# A nanobody against a Sphingomonadales Hpt domain

A tryptophan on one of the target's helices was the most distinctive residue of this site, with a methionine and an alanine in the preceding turns and charged residues on either side. The target was an Hpt domain-containing protein from Sphingomonadales, possibly just one domain of it. All structures and effects described here are unverified predictions from a structural model.

Target sequence: MGIAKEALMQAQAQLWARIDQLAAGLPQLSVSRLAHEIDELRRIAGDHGLTPVVEIAHRLESELAVSRGGPMVASFLEAMRDAVGCERLDASATQAYLAAINQRLYG

Starting nanobody, numbered sequentially along the chain: EVQLVESGGGLVQTGDSLRLSCAASGSTFGAEYMAWFRQAPGKQRELVARVNSDGSTGYADFAKVRFTISRDTAKQTVYLQMSSLRPEDTAVYYCAVRLRRGLYWGQGTQVTVSS

This is the structural model for those sequences.
Amino acid sequence: MGIAKEALMQAQAQLWARIDQLAAGLPQLSVSRLAHEIDELRRIAGDHGLTPVVEIAHRLESELAVSRGGPMVASFLEAMRDAVGCERLDASATQAYLAAINQRLYG
Amino acid sequence: EVQLVESGGGLVQTGDSLRLSCAASGSTFGAEYMAWFRQAPGKQRELVARVNSDGSTGYADFAKVRFTISRDTAKQTVYLQMSSLRPEDTAVYYCAVRLRRGLYWGQGTQVTVSS
């Protein structure tokens, strides 16, 4: 029986497709539209227990409130893309992974 | 980097058969699976069929009887044989490969089935 596996695969595929589309369209997006799209990513990820994606999306939302740099957004989207396929989803592994991502992105 | 090129789409009539091909360039070494997805206007992209690295396959319910996925590992190519096509199969069909860093997509090939 692969119904749960198929649902997760479908969600991951949607997330990857949406992230790629968002990254490709970045210079043309308003901050308001970007925030809406990130919220949609967070909702889909949350519906399927993809906690690392949820946390990265939340952090990007916080960073948008302070900064609006395109390269910063692109870096978060790349990290989010990597996190969609993350095999470890527990809170301990998620926190360690997010800390490493944040260190790479901000030094 | 990997690039996927779909071919074989087009306009066909209800009841026709069509074979889609997806050729990968670049490395697909270590791929978990290759797959076909489709997206009709206004709908979400949905899985049609996949072939895993061990050769096993999986199908969406709507595809189980009428579609067959196959792989030519030597050519890094995956095929989707579609039979008994119906208007509801009209969509852009996307090839995808699942690598360690995520799922990578082709540009898609349009399949349009007229009544």

At the start, the binder's CDR3 residues R98 and L103 lay against that tryptophan, target W16. Binder Y33 and R50 covered target M9, while F37, L103 and W105 covered target A13. Salt bridges joined binder R50 to target E6 and binder R101 to target D82. Each mutant carried replacements in the nanobody and was compared with the incumbent, the best design up to then.

## 1. R50K + G102F + L103E

R50K + G102F + L103E was predicted to impair binding. The model could not place the mutant confidently, so its contacts were unknown. L103 had rested on target A13 and W16, where a glutamate would probably bury a charge against nonpolar surface. The replacements at CDR2 R50 and CDR3 G102 may also have contributed.

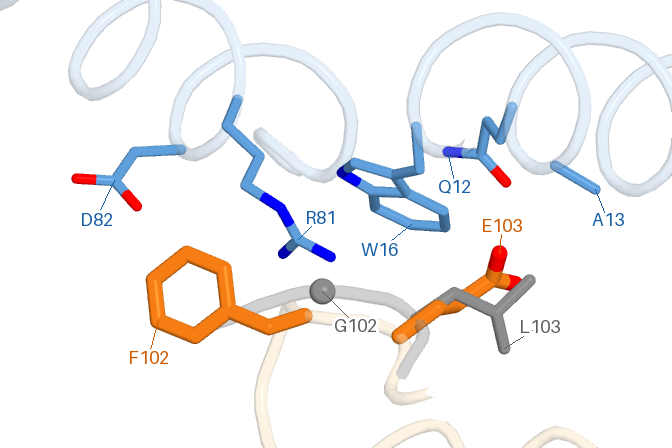
L103E and G102F near target A13, W16 and R81, laid onto the earlier pose, with old side chains gray, new ones orange and target residues blue. Each close-up shows one of several predicted models, with close polar atoms joined by dashes; only those that persist from model to model count as bonds in the text.

## 2. R98Y + L103Y

Predicted affinity decreased with R98Y + L103Y, and no reliable pose emerged. Both original CDR3 side chains had leaned on target W16. Aromatic rings can pair well with tryptophan, but these rigid tyrosines may have fitted less easily than the flexible arginine and smaller leucine.

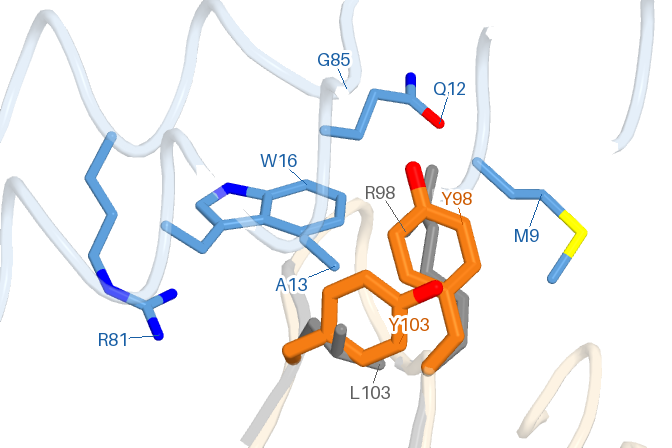
L103Y and R98Y, laid onto the earlier pose, near target M9, A13 and W16.

## 3. R50M + N52D + L99G

The calculation favored R50M + N52D + L99G, which became the incumbent. In CDR2, M50 gave up the arginine's salt bridge to target E6 but lay against target M9 and Q10, plausibly a better match for the methionine there. D52 grazed target K5 and M9, where asparagine had made no steady contact. Position 99 made none before or after.

The pose also shifted. Binder Y33 reached target A13, F37 reached target A17, and Q44 traded target Q14 for a hydrogen bond to target E37, while L103 lost its backbone bond to target R81. No single replacement could be credited.

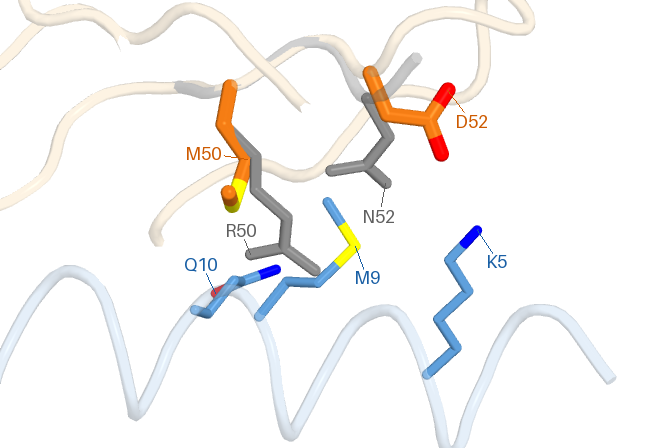
R50M and N52D near target K5, M9 and Q10, with the old binder laid onto the new pose.

## 4. G102P + L103Y

With G102P + L103Y, computed binding went down sharply and the placement became uncertain. G102 had only brushed target W16, but proline restricts the backbone and may have distorted CDR3. Tyrosine again replaced the leucine lying on target A13 and W16, perhaps crowding that spot.

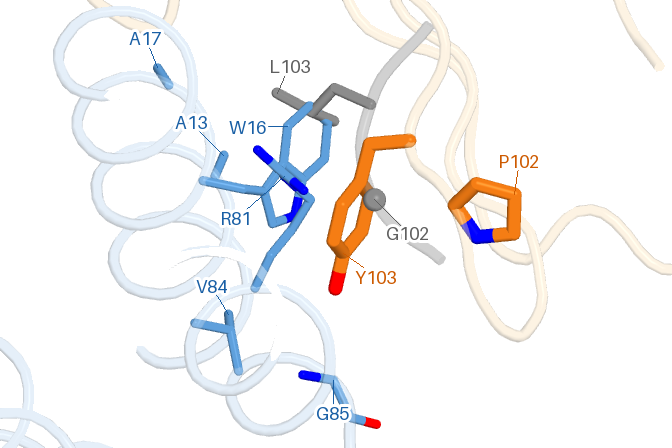
L103Y and G102P near target A13, W16 and R81.

## 5. Y33V + R98K + L103M

Y33V + R98K + L103M was predicted to improve binding, and all three replacements were carried forward. In CDR1, the smaller V33 kept target M9 and let go of A13. K98 retained the arginine's contact with target W16 and added packing on M9 and a hydrogen bond to Q12. M103 extended the leucine's coverage of target A13 and W16 to M9.

In the shifted pose, binder F37 moved from target A17 to M9 and L47 settled on target E6. The backbone bond from binder R45 switched from target Q21 to Q10, and Q44 lost its bond to target E37. Flexible side chains gathering around target M9 probably helped, although their shares were not separable.

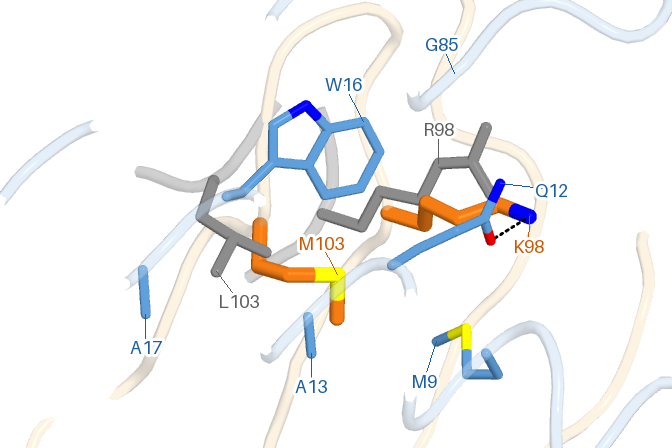
L103M and R98K near target M9, Q12, A13 and W16.

## 6. T28I + G99V

Predicted affinity increased with T28I + G99V, making this the incumbent. Neither position gained a contact: CDR1 residue 28 had no steady partner, and V99 skimmed target W16 as glycine had.

The differences lay elsewhere. Binder R100 formed a salt bridge with target D82 and a hydrogen bond to its backbone. Binder R101 lost its backbone bond to target W16 and its packing on R81, but also escaped that arginine's like charge. Valine may have steadied CDR3 in this arrangement, apparently outweighing a new approach of binder E32 to the similarly acidic target E87.

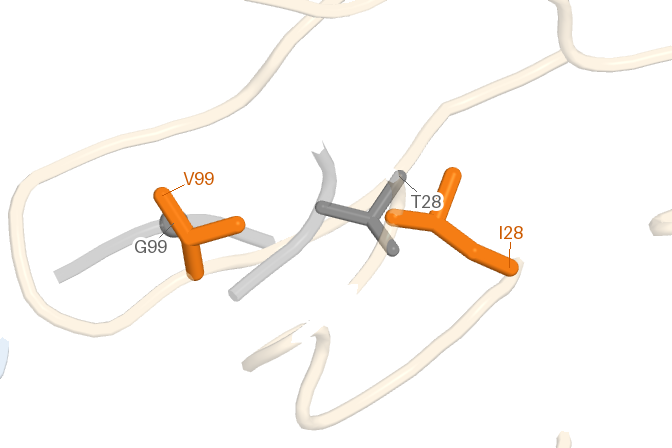
G99V and T28I, with no target residue close enough to be drawn.

## 7. K98H + G102S + M103A

K98H + G102S + M103A was strongly disfavored by the calculation, which found no dependable pose. K98 and M103 had both spanned target M9 and W16. Histidine lacks lysine's reach and alanine has little of methionine's surface, so the pair probably left this patch poorly covered. Serine may also have constrained the loop at 102.

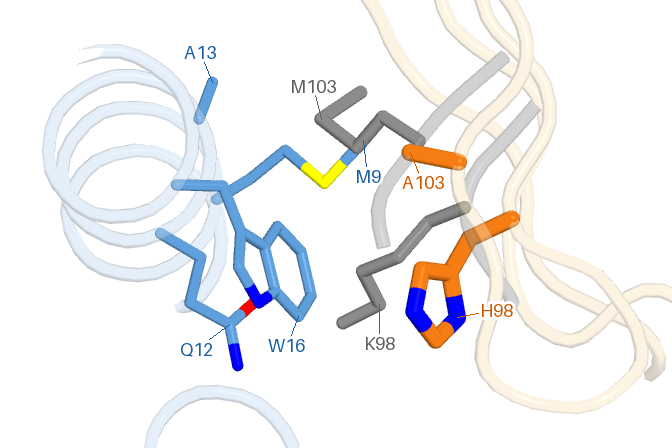
K98H and M103A, laid onto the earlier pose, near target M9, Q12, A13 and W16.

## 8. M34A + K98R + M103P

Computed binding fell steeply for M34A + K98R + M103P, again without a trustworthy placement. Arginine had already served at 98, making the other replacements likelier causes. Proline could hardly reproduce M103's reach across target M9, A13 and W16. M34 had no steady target contact, but this CDR1 position usually supports the nanobody's core.

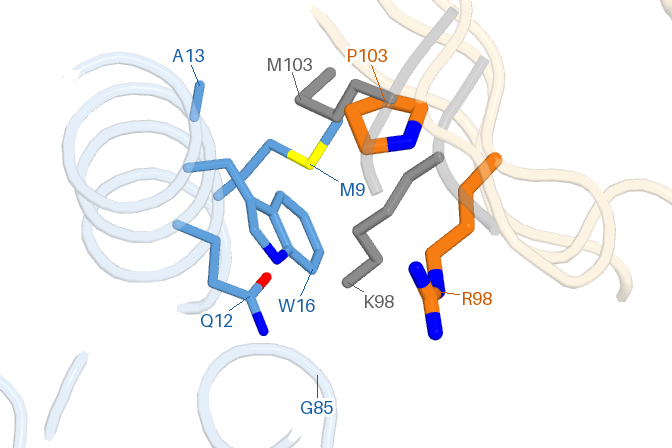
K98R and M103P, laid onto the earlier pose, near target M9, A13 and W16.

## 9. T57I + G58D + R100S

T57I + G58D + R100S was predicted to impair binding severely. R100 had bonded to target D82 and lain across G85 and C86, whereas the short, neutral serine only grazed that region. In CDR2, I57 lost the backbone hydrogen bond to target K5. D58 pressed on K5, which glycine had merely brushed, but put a negative charge beside target E6. Each replacement thus had a plausible cost.

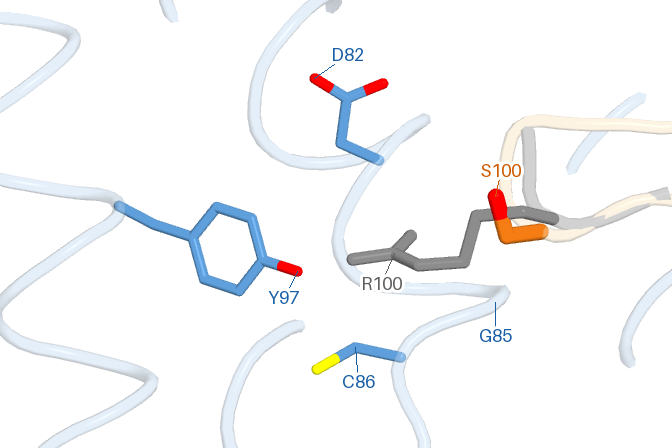
R100S near target D82, G85, C86 and Y97.

## 10. A35K + D52E + R101I

A large decrease in predicted affinity followed A35K + D52E + R101I, and the pose was unresolved. Isoleucine could not replace R101's salt bridge to target D82. In CDR1, lysine put a long, charged chain where A35 had just reached target M9, possibly overfilling the space. D52E lengthened an acid that had only lightly met target K5.

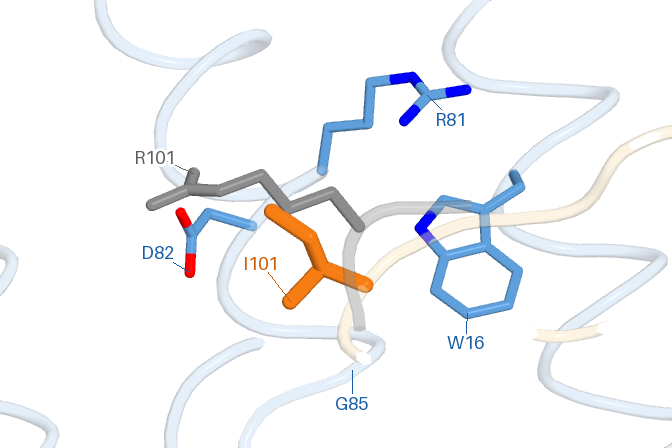
R101I, laid onto the earlier pose, near target W16, R81 and D82.

## 11. D52T + Y59L + R100K

The calculation strongly disfavored D52T + Y59L + R100K. The nanobody adopted a different pose, with T52 on target M9 instead of near K5, and CDR2 L59 adding a backbone bond to target Q10 alongside the one to E6. K100, however, made only glancing contact with target D82. Positive charge alone seemed unable to substitute for arginine's broad, hydrogen-bonding guanidinium group.

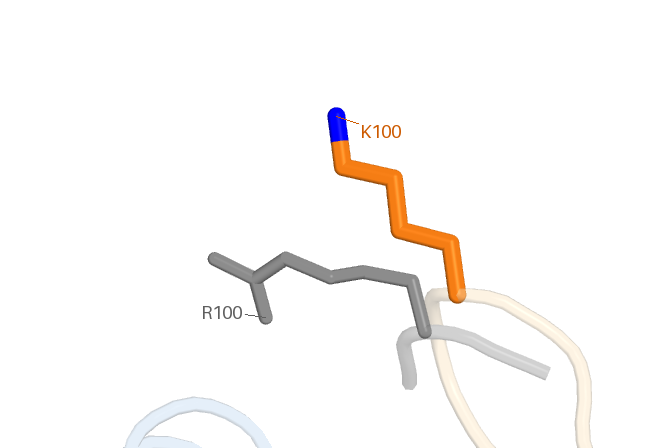
R100K, with the old binder laid onto the new pose and no target residue close enough to be drawn.

## 12. M50R + D52N + K98R

M50R + D52N + K98R, which restored three starting residues, sent computed binding far down. R50 kept methionine's packing on target K5, E6 and M9 and regained the E6 salt bridge, but sat near the positive K5. N52 lost its light touch on K5, while R98 matched lysine's contacts. Binder L47 also left target M9, and R100 lost its bond to the target D82 backbone. A less suitable charge pattern around target K5 may have contributed.

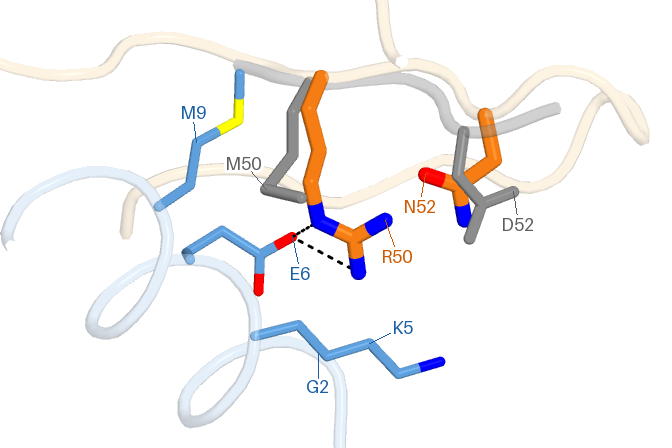
M50R and D52N near target K5, E6 and M9.

## 13. M50Y + K98I + R100N

Predicted affinity decreased greatly with M50Y + K98I + R100N, and no pose could be trusted. Tyrosine may have been too bulky for M50's place against target K5, E6 and M9. Isoleucine could not supply K98's hydrogen bond to target Q12, nor asparagine R100's salt bridge to target D82.

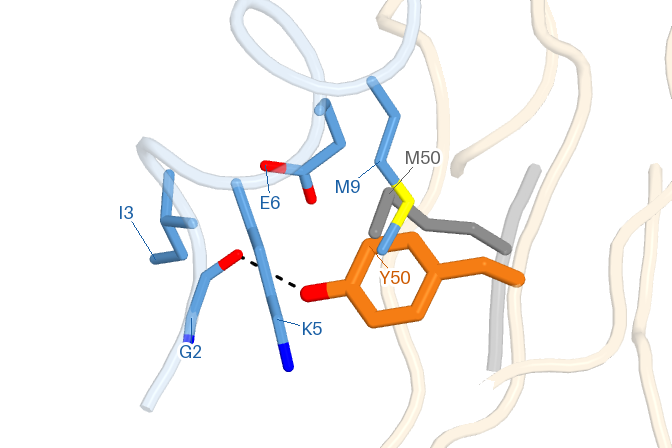
M50Y, laid among target K5, E6 and M9.

## 14. D52F + V99F + G102A

D52F + V99F + G102A was predicted to impair binding heavily and could not be placed reliably. The old residues had only skimmed the target: D52 at K5, V99 at W16, and G102 at W16 and R81. Such light contacts did not explain the loss, though the larger side chains may have crowded the interface or reshaped the loops.

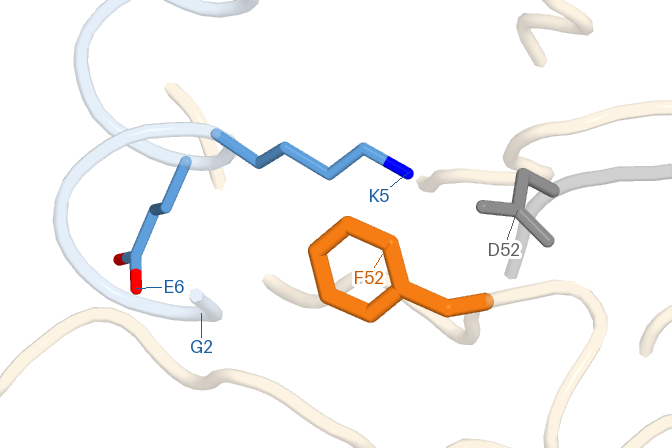
D52F near target G2, K5 and E6.

## 15. G102F + M103L

For G102F + M103L, computed binding went down a long way. L103 covered target M9, A13 and W16 as methionine had, and F102 lay against target R81, which glycine had only grazed. Binder S56 also gained a hydrogen bond to target K5. But binder R100 lost both its salt bridge and its hydrogen bond to target D82, suggesting that the new ring had disturbed CDR3.

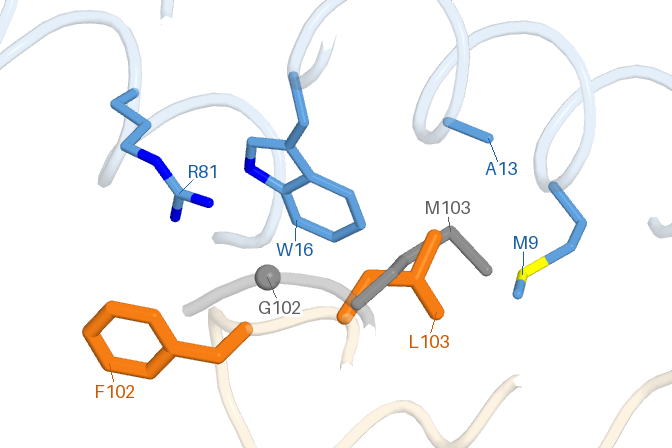
M103L and G102F near target M9, A13, W16 and R81.

## 16. Y59A + K98M + R100S

Y59A + K98M + R100S was heavily disfavored by the calculation and yielded no credible pose. Methionine offered lysine's length without the amine that had bonded to target Q12, and serine again removed the charge facing target D82. Y59 had bound target E6 through a backbone bond, so any cost of losing its ring was probably indirect.

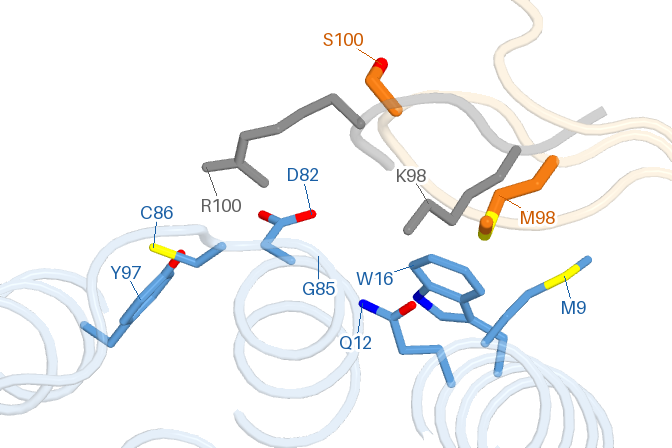
K98M and R100S near target Q12, W16 and D82.

## 17. T57V + K98R

T57V + K98R left predicted affinity essentially unchanged, and the incumbent stayed. V57 preserved the backbone bond to target K5, while R98 reproduced lysine's contacts with target M9, Q12 and W16. Binder R101 lost its salt bridge to target D82, perhaps offset by binder E32 moving away from target E87.

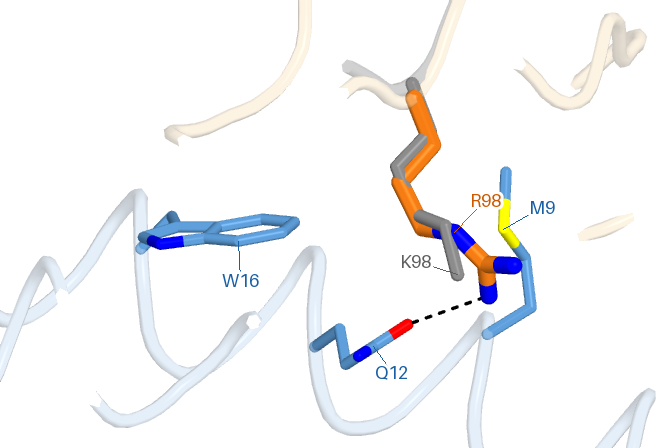
K98R near target M9, Q12 and W16.

## The final design

Mutant 6 was the best overall, differing from the start by T28I + Y33V + R50M + N52D + R98K + L99V + L103M. Its predicted binding was far better than the starting nanobody's, and its modelled interface was moderately confident.

Final sequence: EVQLVESGGGLVQTGDSLRLSCAASGSIFGAEVMAWFRQAPGKQRELVAMVDSDGSTGYADFAKVRFTISRDTAKQTVYLQMSSLRPEDTAVYYCAVKVRRGMYWGQGTQVTVSS

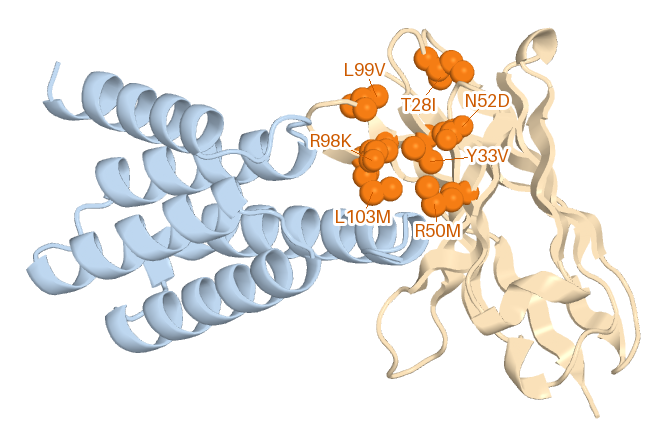
The whole final complex, with the target pale blue, the binder pale orange and side chains that differ from the start as orange spheres.

## What the predictions favor

Replacements always came in groups, so these preferences were inferred from patterns across mutants.

The predictions favored a largely nonpolar cover over target M9, A13 and W16, supplied by binder V33, F37, L47, M50, M103 and W105. Position 103 suited methionine or leucine, and position 98 suited lysine or arginine, long enough to lie on target W16 and hydrogen-bond to Q12. At the edges, the calculation favored arginines at 100 and 101 facing target D82, and methionine over arginine at 50 beside target K5. Backbone bonds from binder 45 and 47 to target Q10, 57 to K5 and 59 to E6 completed the interface.

Every mutant that replaced R100 or G102 was disfavored, as were those with glutamate, tyrosine, alanine or proline at 103. The predictions also argued against an acid at 58 beside target E6, and against adding aromatic bulk at 50, 52, 98 or 99.